Student: The target is a globin domain-containing protein from sea stars (Asteroidea). Its mostly helical site mixes oily side chains with charged and polar ones, so how can a binder cover the former without stranding the latter?

The target sequence is MADTEAAPLSSVQINAVQESWKIIVANSKENGVTLIKRMLTEHPEILHLFSFGRCGLSGEAIFQQPMFHRHCQYVMESLDAAVNGLIDLTALVPVLEKLGEKHKSFQVKREHFQYLQEAFVFMLQKALGDDLTKNLAESWLAVYAVMVDTMASKM

The starting binder, a 65-residue minibinder, is SEKEEAEKEFEEYEKIYEEFKELAKENGYSMKKIAFAAFFSAAVFSDDPPALRKALEELKEELKQ

Here is the predicted structure of the unmutated complex.
Amino acid sequence: MADTEAAPLSSVQINAVQESWKIIVANSKENGVTLIKRMLTEHPEILHLFSFGRCGLSGEAIFQQPMFHRHCQYVMESLDAAVNGLIDLTALVPVLEKLGEKHKSFQVKREHFQYLQEAFVFMLQKALGDDLTKNLAESWLAVYAVMVDTMASKM
Amino acid sequence: SEKEEAEKEFEEYEKIYEEFKELAKENGYSMKKIAFAAFFSAAVFSDDPPALRKALEELKEELKQ
Repeated sequence: MADTEAAPLSSVQINAVQESWKIIVANSKENGVTLIKRMLTEHPEILHLFSFGRCGLSGEAIFQQPMFHRHCQYVMESLDAAVNGLIDLTALVPVLEKLGEKHKSFQVKREHFQYLQEAFVFMLQKALGDDLTKNLAESWLAVYAVMVDTMASKM
Repeated sequence: SEKEEAEKEFEEYEKIYEEFKELAKENGYSMKKIAFAAFFSAAVFSDDPPALRKALEELKEELKQ
């Protein structure tokens, strides 16, 4: 019987995630757009939370704005730092918990983490195709759960 | 205009992002991860400058301890 909590992220899972991430960042601009655009097209009710959603535009024009592309870039740069430091990320759990606690506004965004997860899987499927094996997808979901469960536990 | 206000908010958001990057550069490897994680957790679902400013100031206080 497998341990459910003894090793939430194995070295094999971390390696697989980091290696596949290299493929994602090779097209970081496109994949960042895919990620955020998918989330917002599937859940348009949260568009208003973003400056680029409040410029009087609708439909595809929203995603043609330079502000949108720069936002996607910053998100991807932040993810890149996190993925490259996954071993250290476990050590960062107390800090992430404290940040989640101090940002109680994330309570209104708990369902938004599900929206982001759905969009993230979509981006992985589009970017990796057949290389997104079941084991790799499960590894990415485990990484995502560590990040989100840590922040959400204090929300 | 509404567009002009949104553009000014986005400029402030970008300024705060640059401050996270400066903090990360000044504070070594492990704090770099923390600074970017703080930005991600505050920004991925909105570009709300007051919330991001608060997150940045809280991170700075953590670094003094």

Tutor: We can compare each mutant with the baseline, the best design so far. Every structure and effect on binding here is computed, not measured.

Student: With the binder's Phe40 to Leu and Ser46 to Ala, does the mutant retain less affinity?

Tutor: Yes, it is predicted to retain less. Phe40 lies against target Val75, Ser78 and Leu79, whereas Leu meets Met151 instead. Ala46 trades target Leu49 for Phe50 and Ser51. The binder shifts and loses hydrogen bonds to target His71, perhaps because Leu fills the ring's space poorly.

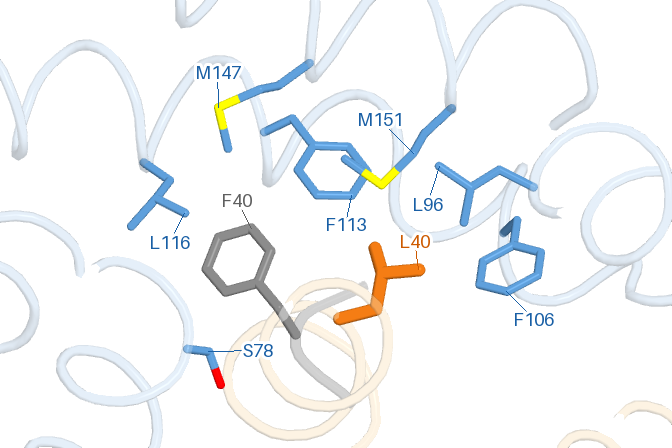
Phe40 to Leu near target Ser78, Leu116 and Met151, with the old side chain gray, the new one orange and target residues blue. Each close-up shows one of several predicted models, with close polar atoms joined by dashes; the description keeps to bonds found in a majority of the models.

Student: What is the expected affinity change for Glu9 to Gln with Glu58 to Gln?

Tutor: An increase, so both join the baseline. In the first helix, Gln9 replaces a salt bridge to target Arg54 with a hydrogen bond and also touches Ser51. In the third, Gln58 settles against target Lys102, which Glu only grazes. Neutral amides may fit these spots better, though neither can take sole credit.

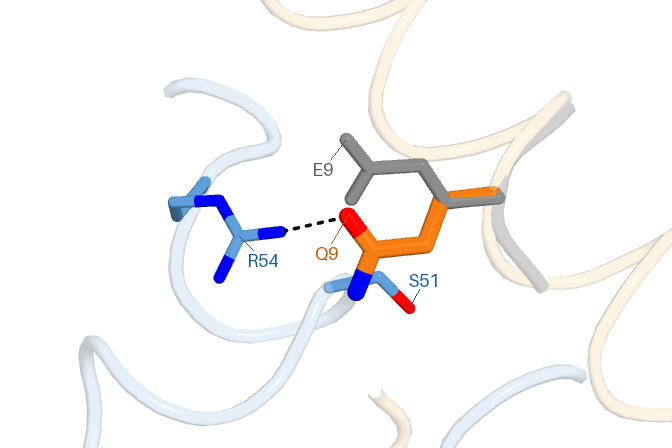
Glu9 to Gln beside target Ser51 and Arg54.

Student: Do Lys32 to Arg and Ala42 to Gly strengthen binding?

Tutor: No, predicted binding gets weaker. Loop residue Lys32 brushes target Ala81, while Arg finds no lasting partner. Position 42 hardly reaches the target either way. These contacts explain little, but glycine may loosen the second helix.

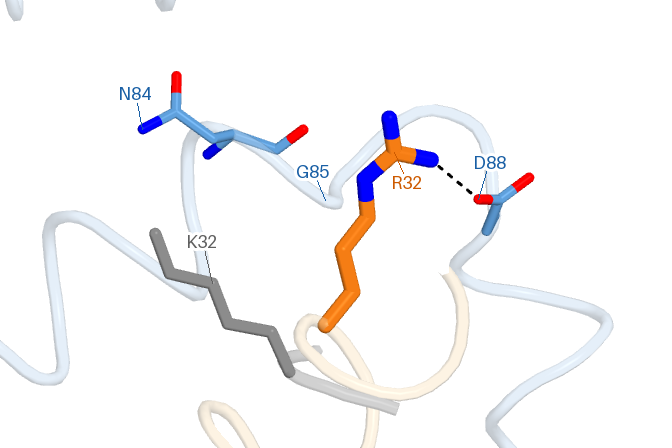
Lys32 to Arg near target Asn84, Gly85 and Asp88, with the old binder laid onto the new pose.

Student: If Glu14 to Tyr and Phe40 to Val were the only differences, would binding stay the same?

Tutor: No, it is predicted to fall sharply. Tyr14 still touches target Arg70 and Tyr74, but forfeits Glu's salt bridge and hydrogen bond to them. Val40 keeps target Ser78 while losing Val75, Leu79 and Leu116. Both the missing charge and the smaller side chain plausibly hurt.

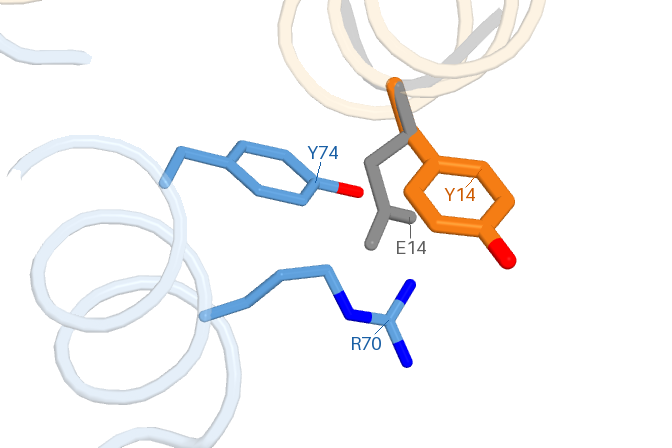
Glu14 to Tyr beside target Arg70 and Tyr74.

Student: Do Tyr17 to Val and Gln58 to Arg improve or worsen binding?

Tutor: They worsen it in the model. Val17 stays against target Tyr74 but has no hydroxyl for Tyr's hydrogen bond to Glu77. Arg58 brings a positive charge close to target Lys102, which probably repels it.

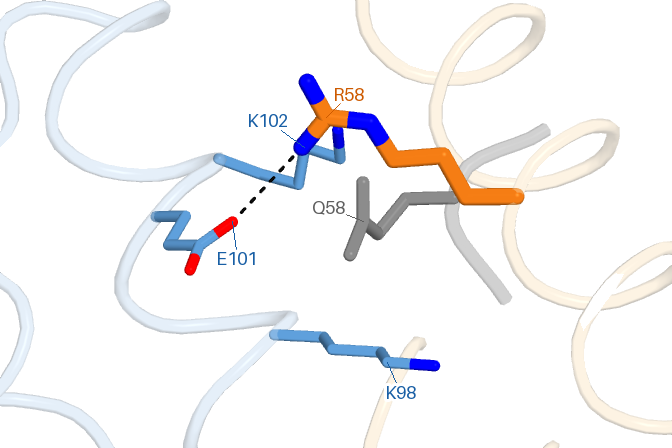
Gln58 to Arg near target Lys98, Glu101 and Lys102.

Student: Does a mutant with Ser41 to Ala and Asp47 to Gly retain less affinity?

Tutor: Yes, far less is expected. Ala41 loses Ser's contacts with target Leu99 and His103. Loop residue Asp47 rests on target Phe50 and hydrogen-bonds to both the side chain and backbone of Ser51, whereas Gly makes only a backbone bond to Leu49. That likely removes a polar anchor.

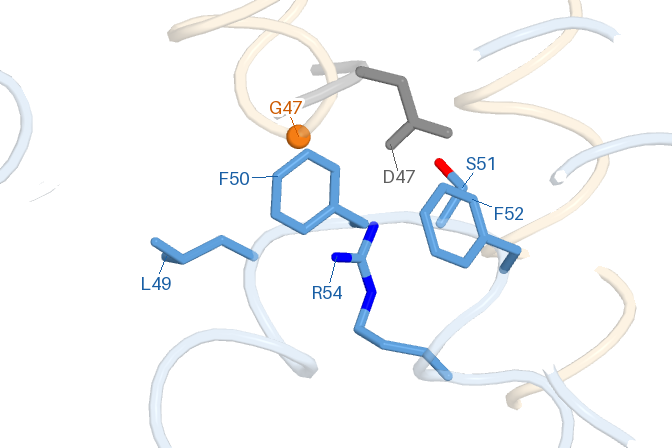
Asp47 to Gly beside target Leu49, Phe50 and Ser51.

Student: How is affinity expected to respond to Tyr17 to Gln with Phe39 to Ile?

Tutor: With a large decrease. Gln17 keeps touching target Tyr74 but, although polar, misses the hydrogen bond to Glu77. Ile39 retains target Ser78 and loses Tyr74. Removing both rings may leave that target tyrosine poorly covered.

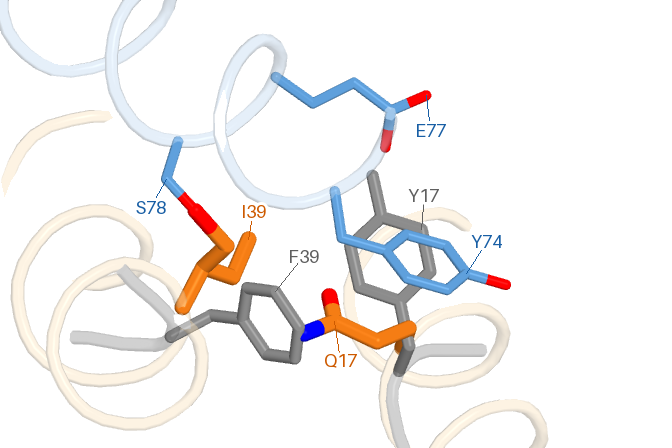
Tyr17 to Gln and Phe39 to Ile around target Tyr74, Glu77 and Ser78.

Student: Is binding strengthened by Ile34 to Tyr and Ala37 to Tyr?

Tutor: No, predicted binding stays about the same, and the baseline stands. In the second helix, position 34 moves from target Leu92 and Val95 to Leu96 and Leu99. Tyr37 reaches target Ala82, Met147 and Thr150, where Ala touches little. There seems to be room for bulk, without a net reward.

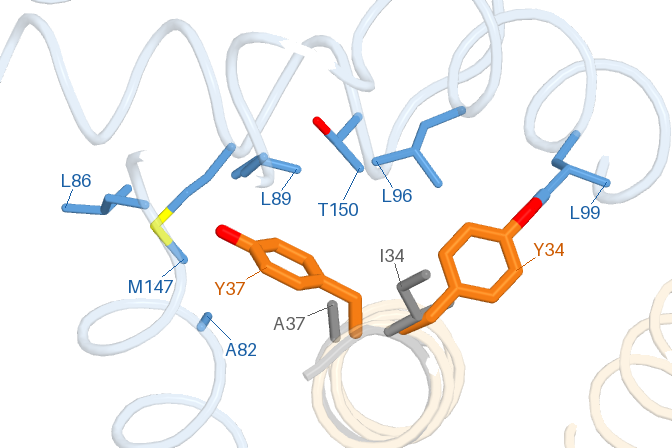
Ala37 to Tyr and Ile34 to Tyr among target Ala82, Leu96, Leu99, Met147 and Thr150.

Student: Would binding remain the same with just Glu7 to Tyr and Ile34 to Asp?

Tutor: No, it is predicted to increase, and both enter the baseline. Tyr7 keeps target Met67 and adds Cys55, sulfur-bearing partners that suit an aromatic ring. Position 34 leaves target Leu92 and Val95 for Lys154, whose charge complements Asp. The binder also repositions, with its Glu18 hydrogen-bonding to target Tyr74 and its Lys21 pairing with Glu77, so the gain may be spread widely.

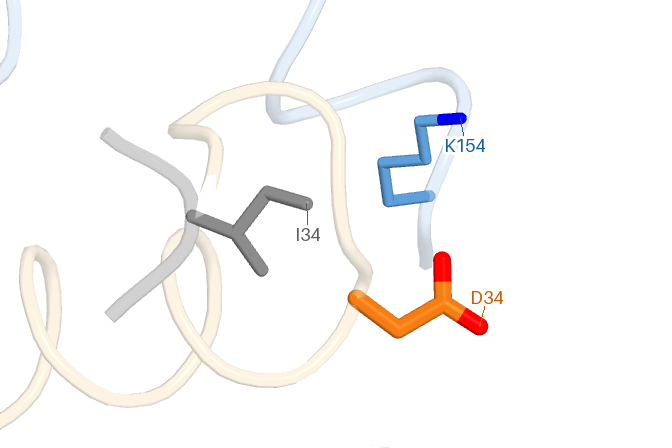
Ile34 to Asp beside target Lys154, with the old binder laid onto the new pose.

Student: Are Lys3 to Arg and Ser46 to Val better or worse for binding?

Tutor: Much worse, the prediction says. Arg3 touches target Cys55 just as Lys does, but Val46 loses Ser's contact with Leu49. The binder shifts, and its Phe10 leaves target His71. A branched side chain may suit this loop poorly.

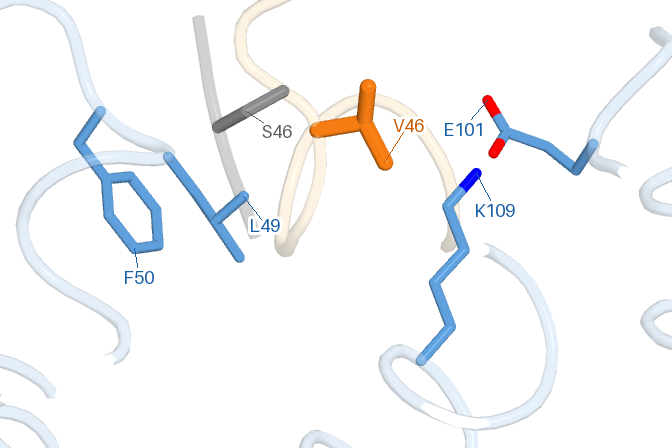
Ser46 to Val near target Leu49 and Phe50.

Student: Is less affinity retained with Val44 to Ile and Asp47 to Val?

Tutor: Yes, much less in the model. Ile44 exchanges target Val75 for Leu116 and a backbone hydrogen bond to His71. Val47 touches target Leu49 but gives up Phe50 and the bonds to Ser51, and the pose moves. As with Gly47, losing Asp's carboxylate is a likely cause.

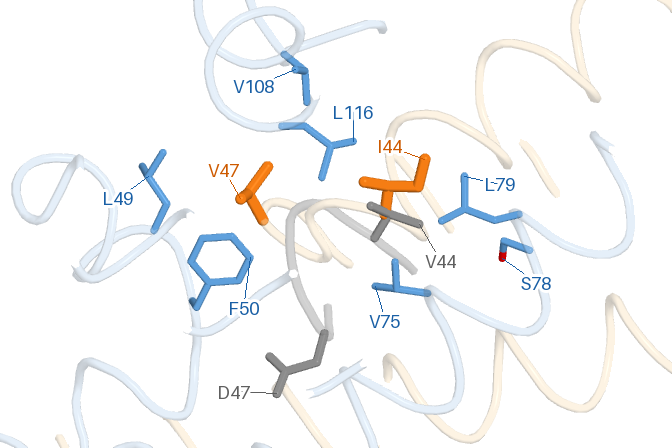
Val44 to Ile and Asp47 to Val among target Leu49, Phe50, Val75 and Leu116.

Student: What affinity change is expected from Ser41 to Ala with Ala43 to Ser?

Tutor: A decrease. Position 41 now only skims the target with either residue. Ser43 hydrogen-bonds to target Ser78, but Ala's backbone bond to His71 disappears, and binder Met31 loses target Ala82, Leu86 and Thr150. The new bond may pull the helix out of place.

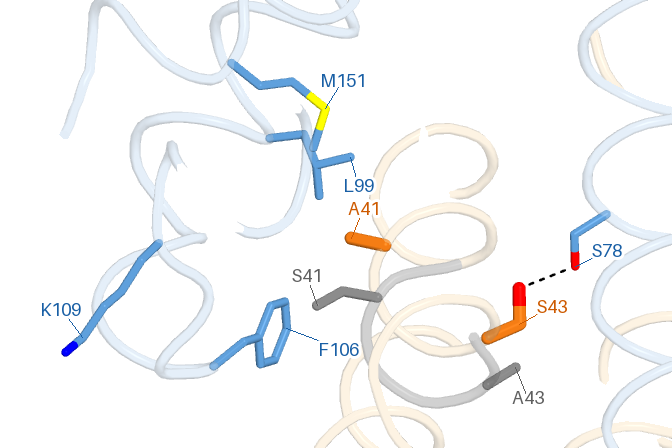
Ala43 to Ser and Ser41 to Ala near target Ser78, Phe106, Lys109 and Met151.

Student: Do Ala6 to Ser and Lys21 to Tyr make binding stronger?

Tutor: No, predicted binding is far weaker, and the model cannot place the binder reliably. In the baseline, Ala6 nestles against target Ser51 with a backbone hydrogen bond, and Lys21 forms a salt bridge with Glu77. Tyr lacks that charge, but any new contacts are unknown.

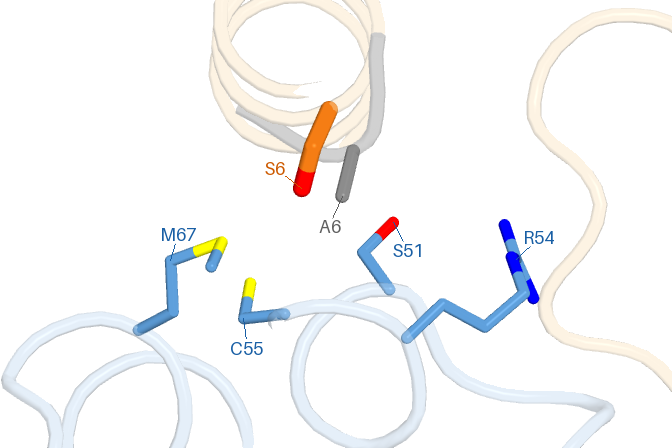
Ala6 to Ser near target Ser51 and Arg54, with the mutant laid onto the baseline's pose.

Student: If only Glu14 to Asp and Phe39 to Leu differed, would binding hold steady?

Tutor: No, a steep drop is predicted. Asp14 preserves the salt bridge to target Arg70 and hydrogen-bonds to Tyr74. Leu39 loses Phe's faint touch on target Ser78. Those local differences hardly explain it, but the binder shifts and its Phe10 leaves target His71, perhaps to accommodate the shorter acid.

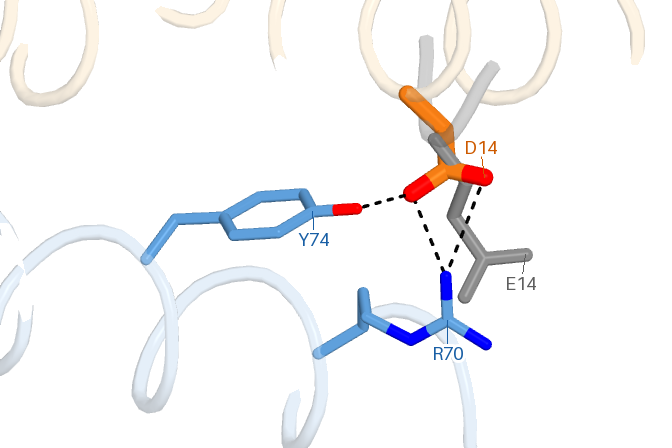
Glu14 to Asp beside target Arg70 and Tyr74.

Student: Do Phe36 to Leu and Ala43 to Ser help or harm binding?

Tutor: They are predicted to harm it. Phe36 covers target Ala81, Ala82 and Met151, while Leu holds no stable contact. Ser43 again swaps target His71 for Ser78, and binder Met31 again loses packing, so Ser43 may account for part of the loss.

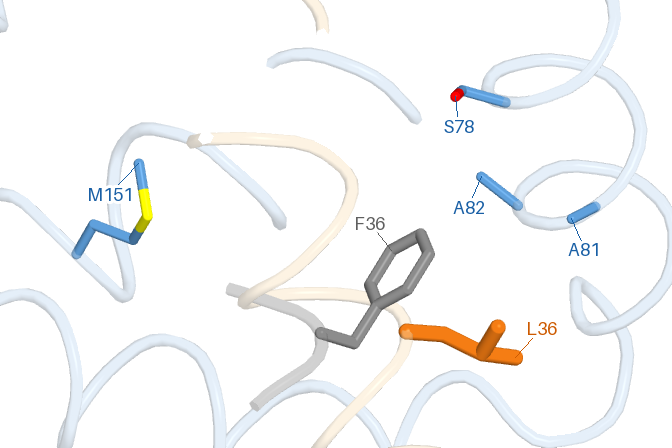
Phe36 to Leu near target Ala81, Ala82 and Met151.

Student: With Lys3 to Arg and Ala6 to Leu, does the binder retain less affinity?

Tutor: Yes, far less is predicted, and no trustworthy pose emerges. Baseline Lys3 touches target Cys55, and Ala6 sits against Ser51. Both replacements for Ala6 are larger, which suggests crowding, though each comes with another change.

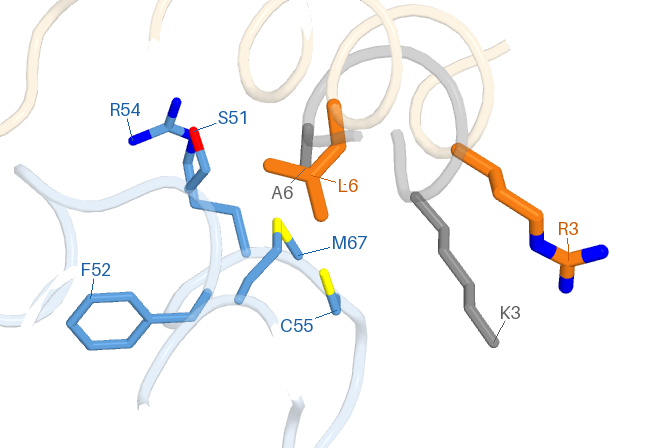
Ala6 to Leu and Lys3 to Arg near target Ser51, Arg54 and Cys55, with the mutant laid onto the baseline's pose.

Student: Which design comes out best overall?

Tutor: The one carrying Glu7 to Tyr, Glu9 to Gln, Ile34 to Asp and Glu58 to Gln. It is predicted to bind far better than the start, with a confidently modelled interface.

Its sequence is SEKEEAYKQFEEYEKIYEEFKELAKENGYSMKKDAFAAFFSAAVFSDDPPALRKALEQLKEELKQ

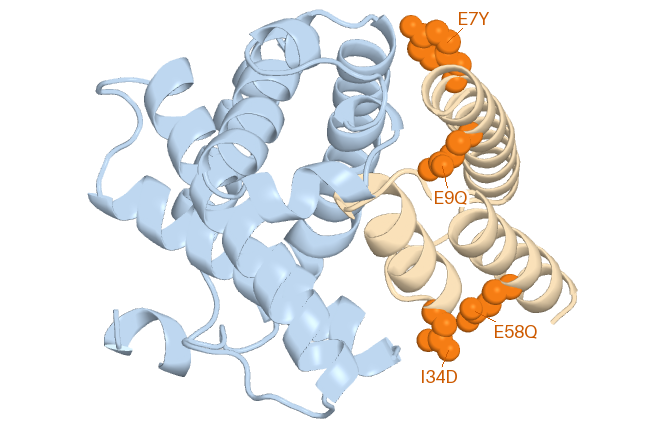
The final complex, with the target pale blue, the binder pale orange and side chains that differ from the start as orange spheres.

Student: So what does this target want from a binder?

Tutor: The predictions favor large nonpolar side chains over its oily patches: binder Phe40 against target Leu79, Phe113 and Leu116, with Phe45 alongside, and Phe36 and Met31 around target Ala82 and Met151. Along the first helix, binder Tyr7 and Phe10 cover target Met67, while Tyr13 and Tyr17 meet target Tyr74.

Around these, they favor matched polar partners: binder Asp47 for target Ser51, Gln9 for Ser51 and Arg54, Glu14 and Glu18 for Arg70, Lys21 for Glu77, and Asp34 near Lys154.

They disfavor shrinking the binder's rings at 17, 36, 39 and 40, enlarging Ala6 or Ala43, replacing Glu14, Ser46 or Asp47, and putting a positive charge near target Lys102. Since the changes come in pairs, each preference remains an inference.